Scientist: What surface of the target, a DUF4864 domain-containing protein, does this nanobody cover? Both chains are numbered sequentially, without antibody numbering.

Target: MSNEITNTDKEAIRRIIIAQIEAFKADDGIQAFLYAAPTIRQQFKSVGNFMRMVRGSYQAVYRPRSVLFGELNEMQGMPAQTVYLMAQTGEIVKAVYLMQQQPSKDWRIAGCFLMPMEEI

Starting binder: QVQLQESGGGLVQPGSSLRLSCAASGFTFNNYLMAWVRQAPGKGPEWVSSIVPSDGLTWYATSVKGRFSISRDNPSKTLYLQMNSLRPEDSAVYYCARGPLWGPITETDYRGQGTQVTVSS

Predicted structure:
């Protein structure tokens, strides 16, 4: 059985990430939280906790001026999608989204890791 | 309760290697990003390396890239740091730390008591 990520999978992953960013822009915490994988939902426990973390700590994820997709690193069942996010200040933040395919074959966000600012 | 216990530190000469270990308990180890943080006397904490909950994806501070290697063994709930080509500036207390699922890879919520690494010139 192949573990390859198809072009359809790559497009679906991008759509989930964009949809969550759009939910943040609309302050639709319920929808934003639904794009998160069960592991994230279990750790934060509530929509309110999740949204407070995003609003308070990560403006580039919460309100990006622009979104640019980078490499997709194919990993053992959890692809890692690089995304470059421009903050409202003009700073570029490199994010790595860890994606998890659900039994339904839908994709969900299992982690969003922000890289150190000195990466460039 | 979260417990992290580091071991493997010591006094070594420049150019030597050391392997640090961290035994984790009190949480679902497989669900967390894990990290190493070090602190030299008179300085603030410095992030060294992080590894995702699964195998594969790792990150390193520029000062240790190419010399240090982070790894984990999820069945034994153990985190490792292989340190090669050690330099006097690597001397510090090294802490095993639990990281986030969302946010900067350099942030941590729990750390152990640390293990001393001293590289004498």
């Amino acid at each position: 059985m192949s573990n390859e990520i198809t072009n359809t999978d790559k497009e679906a992953i991008r759509r989930i990430i964009i949809a969550q960013i759009e939910a943040f822009k609309a302050d639709d915490g319920i929808q934003a939280f639904l794009y998160a994988a069960p592991t994230i939902r279990q750790q934060f426990k509530s929509v309110g906790n999740f949204m407070r973390m995003v609003r308070g700590s990560y403006q580039a994820v919460y309100r990006p001026r622009s979104v640019l997709f980078g490499e997709l690193n194919e990993m053992q069942g959890m692809p890692a999608q690089t995304v470059y996010l421009m903050a409202q200040t003009g700073e570029i933040v490199k994010a790595v989204y860890l994606m998890q395919q659900q039994p339904s074959k839908d994709w969900r966000i299992a982690g969003c890791f922000l890289m150190p600012m000195e990466e460039i | 309760q979260v417990q992290l216990q580091e071991s493997g530190g010591g006094l070594v000469q420049p150019g030597s290697s050391l392997r640090l270990s961290c035994a984790a308990s009190g949480f679902t180890f497989n669900n967390y990003l894990m990290a190493w943080v070090r602190q030299a006397p008179g300085k603030g904490p410095e992030w060294v390396s992080s590894i995702v909950p699964s195998d594969g994806l790792t990150w390193y501070a520029t000062s240790v890239k190419g010399r240090f290697s982070i790894s984990r063994d999820n069945p034994s709930k153990t985190l490792y740091l292989q340190m090669n080509s050690l330099r006097p500036e690597d001397s510090a207390v090294y802490y095993c730390a639990r990281g986030p699922l969302w946010g900067p890879i350099t942030e941590t919520d729990y750390r152990g008591q640390g293990t001393q690494v001293t590289v004498s010139s």

Colleague: It covers a largely hydrophobic patch where strands meet helices, mainly with its CDR2 and CDR3 loops. All structures and binding effects here are computed, not measured.

Scientist: Could P104R give the binder a tighter hold?

Colleague: Yes, the predicted hold is tighter, making this the baseline for subsequent mutations. In CDR3, Pro104 rests against target Tyr58. Arginine keeps that contact and hydrogen-bonds to the backbone of target Ser57, a bond proline cannot donate and a plausible source of the gain.

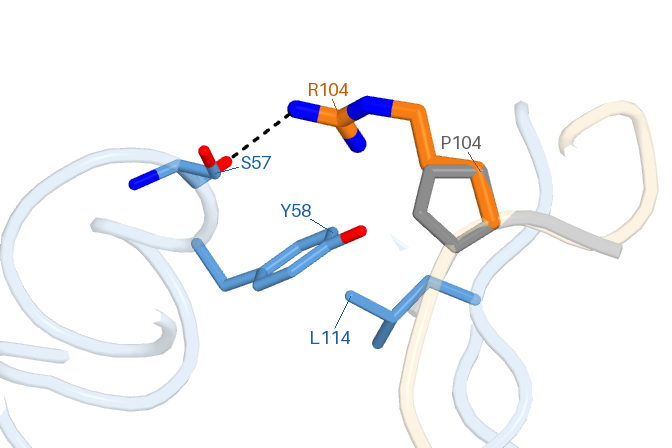
P104R, with the old side chain gray, the new one orange, and target Ser57, Tyr58 and Leu114 blue. The close-ups each come from a single predicted structure, whose polar contacts are dashed; only those that persist from model to model count as bonds in the text.

Scientist: Is the effect of V52I+D55S on affinity positive, negative, or null?

Colleague: Positive, by prediction, and both CDR2 mutations join the baseline. Ile52 meets target Phe113 as valine does, while Ser55 only grazes target Met75, which aspartate lies against. Extra hydrophobic bulk or removing a charge beside methionine might help, but this step cannot separate them.

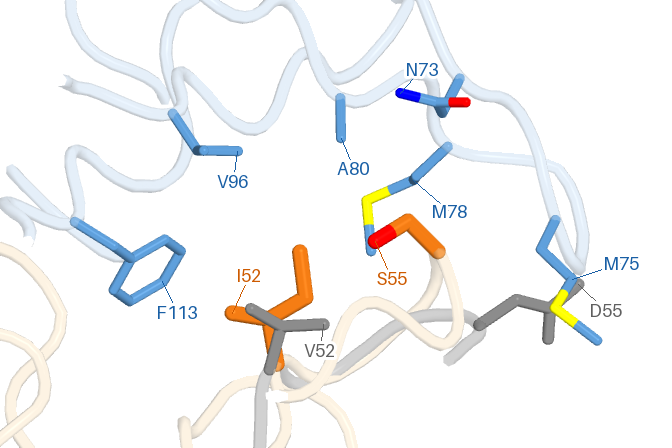
V52I+D55S, with target residues including Met75 and Phe113.

Scientist: Does W102F+I105V reduce the binder's hold?

Colleague: No, the modelled hold is about the same, and the baseline stays. Phe102 occupies tryptophan's hydrophobic pocket, keeping target Phe44, Phe50 and Tyr58 among its neighbours but losing Ile109. Val105 loses target Pro116 yet keeps the backbone hydrogen bond to Leu114.

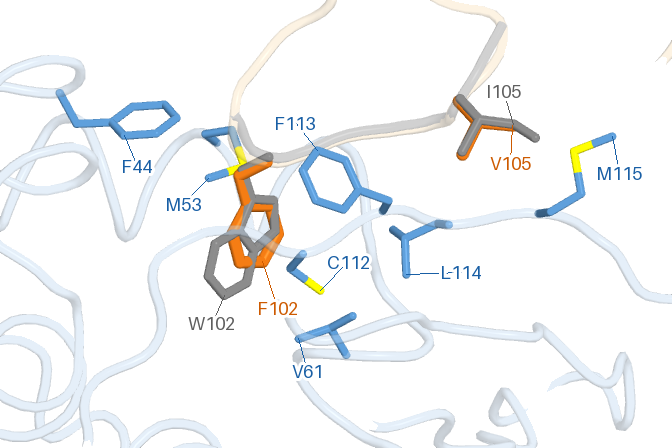
W102F+I105V, with target residues including Phe44, Met53, Phe113 and Met115.

Scientist: With I105V alone, is binding stronger or weaker?

Colleague: Neither; it is predicted to be about equal, so Ile105 stays. Valine still meets target Phe113 and Met115, and binder Trp47 gains contact with Met115, perhaps offsetting valine's shorter reach.

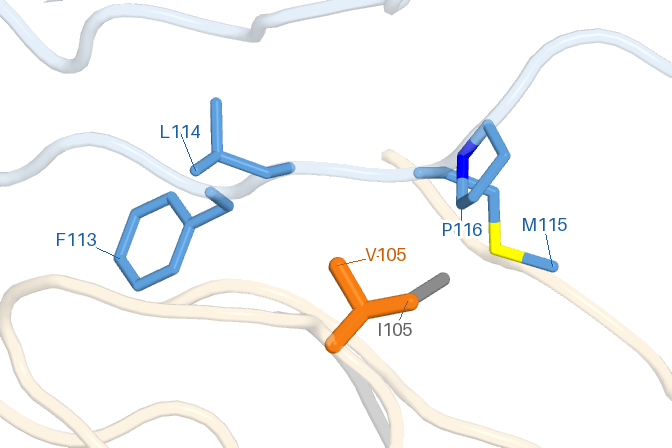
I105V, with target Phe113, Leu114, Met115 and Pro116.

Scientist: How does N31H change affinity?

Colleague: It is expected to leave it unchanged, and is not kept. Asparagine and histidine both just brush target Thr39, suggesting this CDR1 position is peripheral.

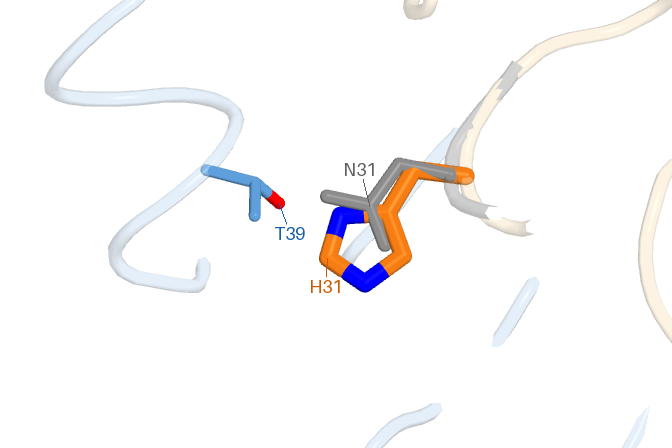
N31H, with target Thr39.

Scientist: Could I52V+R104P tighten the hold?

Colleague: No, the computed hold is looser, so the baseline stands. Pro104 gives up the hydrogen bond to target Ser57, and Val52 contacts target Met75 instead of Phe113. Either reversion could be responsible.

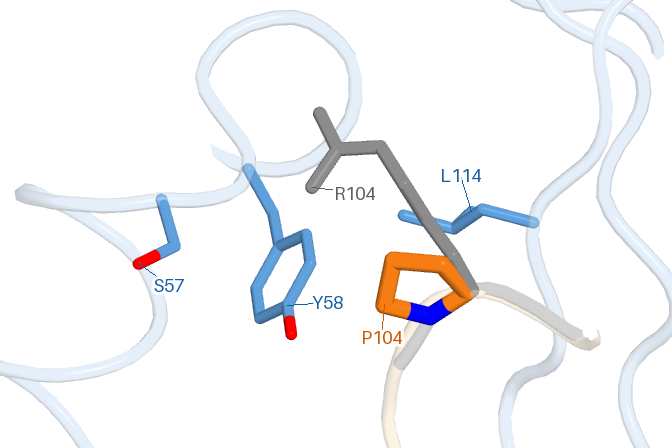
R104P, with target Ser57, Tyr58 and Leu114.

Scientist: Is L57Q positive, negative, or null for affinity?

Colleague: Null in the predictions, so Leu57 remains in CDR2. Leucine sits against target Asn73 and Val96, whereas polar glutamine only skims them and Thr82. Binder Trp59 also loses Val96, so these contacts seem to matter little.

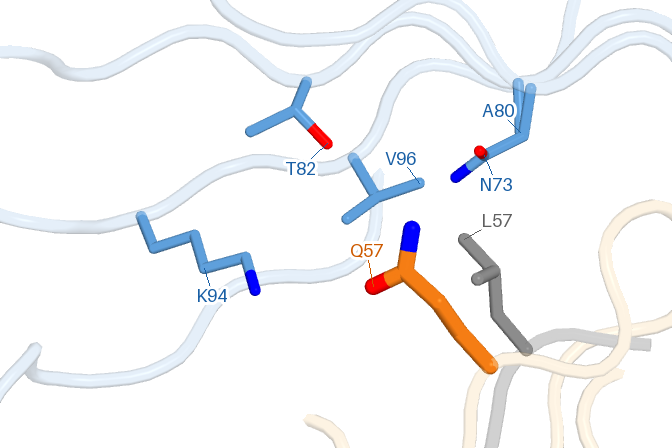
L57Q, with target residues including Asn73, Thr82 and Val96.

Scientist: Does W102Y+I105R reduce the hold?

Colleague: Yes, the predicted hold is reduced, and neither is kept. Tyr102 gains a hydrogen bond to target Gln20 and contact with Ile40, but loses Val54, Tyr58 and Ile109. Arg105 retains its backbone bond but loses target Phe113 and Pro116. Polar groups may suit these hydrophobic sites poorly, though neither mutation is isolated.

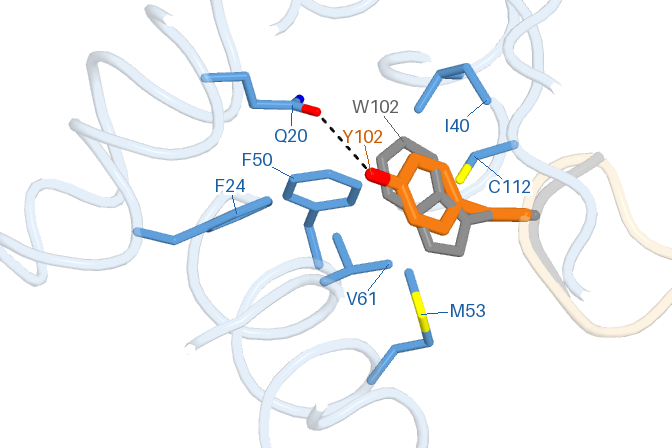
W102Y, with target residues including Gln20, Ile40 and Phe50.

Scientist: Which word fits binding with S55I+W102L: stronger or weaker?

Colleague: Weaker, as modelled, so the baseline stays. Ile55 gains contact and a backbone hydrogen bond with target Gln76. Leu102 picks up target Ile40 and Gly111 but loses Phe50, Val54 and Ile109, while binder Arg104 and Glu107 lose interactions with target Tyr58. Leucine may fill the pocket less well than an aromatic ring, but Ile55 could also contribute.

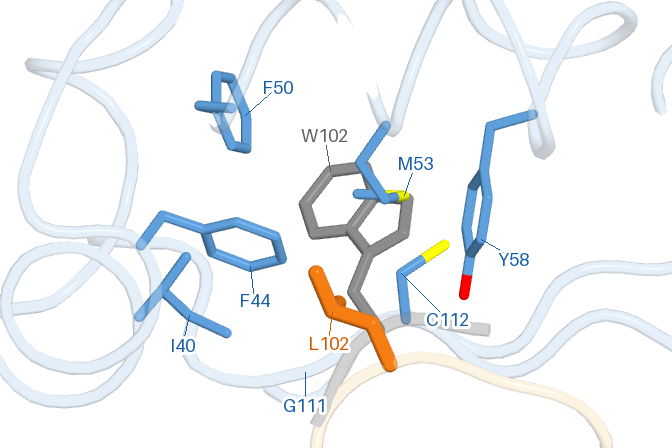
W102L, with target residues including Phe44, Phe50 and Tyr58.

Scientist: How does S55V change affinity?

Colleague: Predicted affinity stays about level, so Ser55 remains. Valine trades a glancing contact with target Met75 for a fuller one with Gln76, without evident benefit.

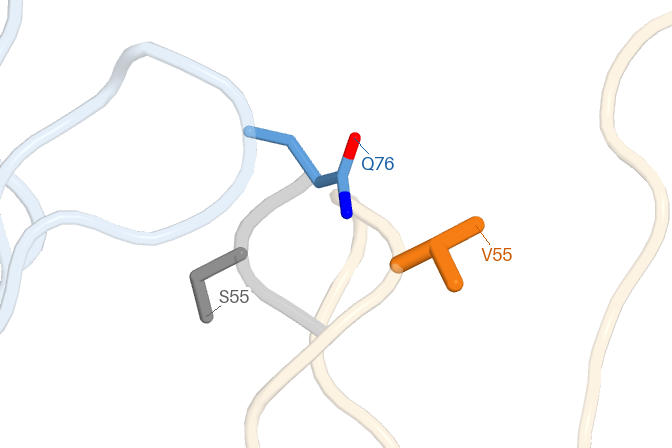
S55V, with the old binder laid onto the new pose beside target Gln76.

Scientist: Could S55I+G56F give a tighter hold?

Colleague: No, the computed hold stays similar, and neither is kept. Phe56 lies against target Met75, which glycine hardly reaches, Ile55 brushes target Gln76, and binder Trp59 loses target Val96. Tolerance of Ile55 here points toward Leu102 as the earlier problem, without proving it.

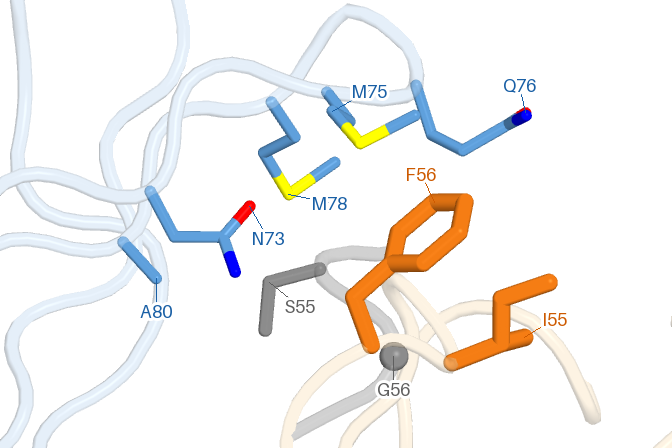
S55I+G56F, with target residues including Met75 and Gln76.

Scientist: Is the effect of I105S positive, negative, or null?

Colleague: Negative for predicted affinity, so Ile105 stays. Serine keeps the backbone bond to target Leu114 and adds a side-chain hydrogen bond there, but loses isoleucine's packing from Phe113 through Pro116. Since valine is tolerated, hydrophobic coverage appears to matter more than the added bond.

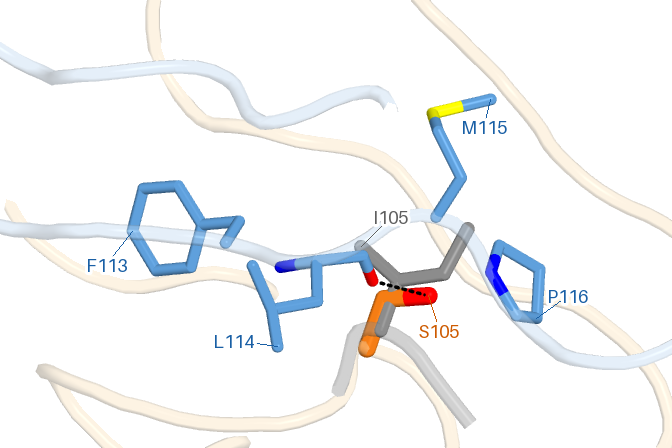
I105S, with target Phe113, Leu114, Met115 and Pro116.

Scientist: Does S55A reduce the hold?

Colleague: No, the modelled hold becomes firmer, and Ala55 enters the baseline. Serine grazes target Met75, and alanine only grazes Met75 and Gln76, so direct contact explains little. Binder Trp59 loses target Val96, but binder Ser54 gains a backbone hydrogen bond to Gln76, suggesting that CDR2 settles differently.

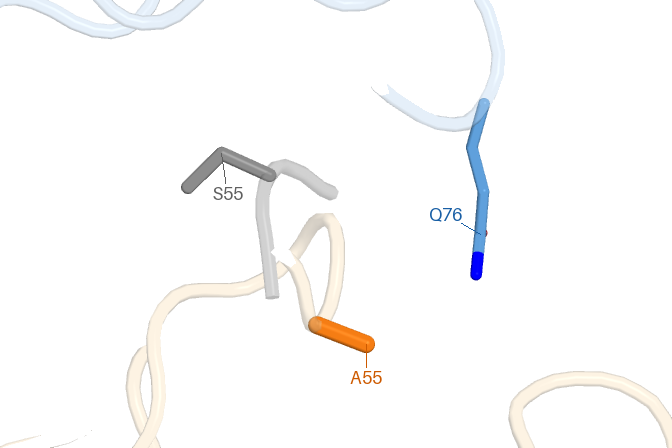
S55A, with the old binder laid onto the new pose beside target Gln76.

Scientist: For I52V alone, is binding stronger or weaker?

Colleague: Weaker, by prediction, so Ile52 stays. Isoleucine now spans target Leu98 and Phe113, while valine reaches only Phe113. Hydrogen bonds from binder Ser54 and Asn74 to target Gln76 also disappear. The longer side chain may both fill space and steady the loop.

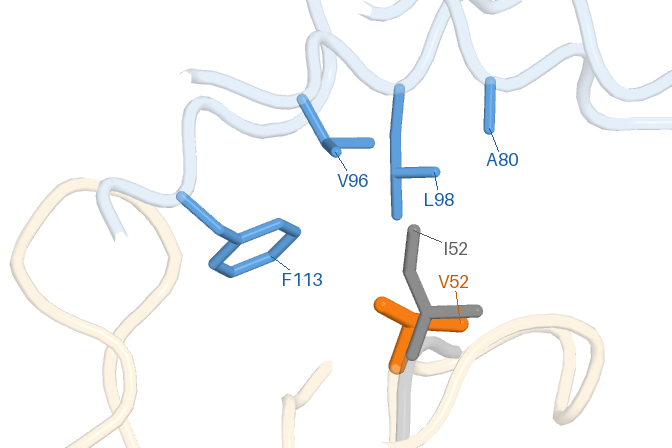
I52V, with target Ala80, Val96, Leu98 and Phe113.

Scientist: How does W102F alone change affinity?

Colleague: It is expected to change little, and Trp102 remains. Phenylalanine again keeps the pocket contacts except target Ile109, so a smaller nonpolar aromatic ring seems sufficient.

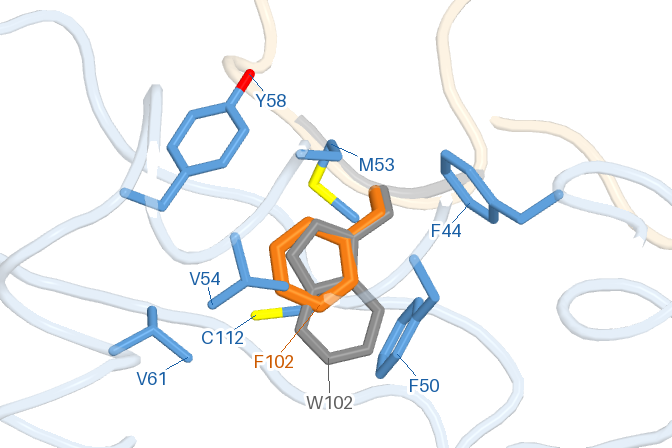
W102F, with target residues including Phe44, Phe50, Met53 and Tyr58.

Scientist: Could T58A tighten the hold?

Colleague: No, the predicted hold is looser, so Thr58 stays. Neither residue makes steady contact with the target, yet binder Ser54 and Asn74 lose their hydrogen bonds to target Gln76. Threonine may support the shape of CDR2.

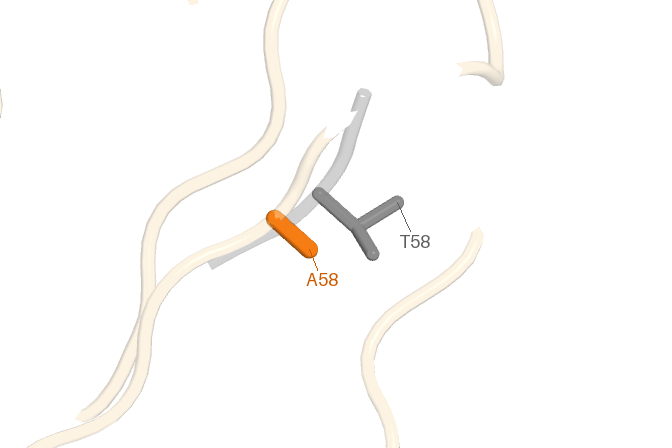
T58A, with no target residue close enough to be drawn.

Scientist: Which design is best overall?

Colleague: The one carrying V52I+D55A+P104R. It is predicted to bind far better than the start, with a confidently modelled interface.

Final binder: QVQLQESGGGLVQPGSSLRLSCAASGFTFNNYLMAWVRQAPGKGPEWVSSIIPSAGLTWYATSVKGRFSISRDNPSKTLYLQMNSLRPEDSAVYYCARGPLWGRITETDYRGQGTQVTVSS

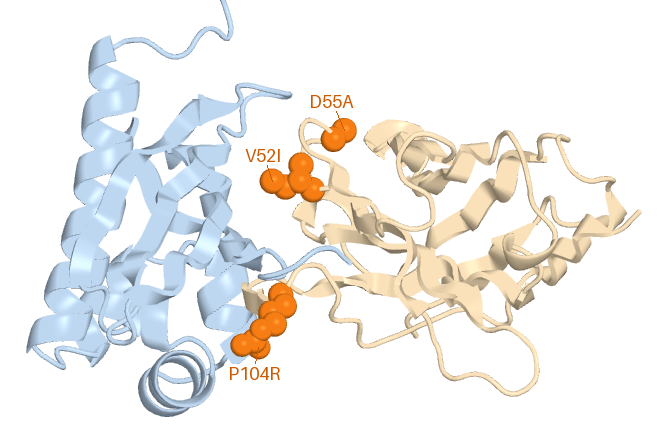
The final complex, with the target pale blue, the binder pale orange, and side chains that differ from the start as orange spheres.

Scientist: What does this target want from a binder?

Colleague: The predictions favor a CDR3 whose backbone, at Leu101, Gly103 and Ile105, pairs with target Cys112 and Leu114. They favor tryptophan or phenylalanine at 102 for the pocket, arginine at 104 to reach target Ser57, and isoleucine or valine at 105 against target Phe113 and Met115. In CDR2, they favor Ile52 against target Leu98 and Phe113, alanine at 55, and Thr58 despite its lack of contact. Binder positions 31, 56 and 57 tolerate the mutations tried.

They disfavor valine at 52, alanine at 58 and serine at 105. Tyrosine or leucine at 102 and arginine at 105 also look risky, though each appears only alongside another mutation.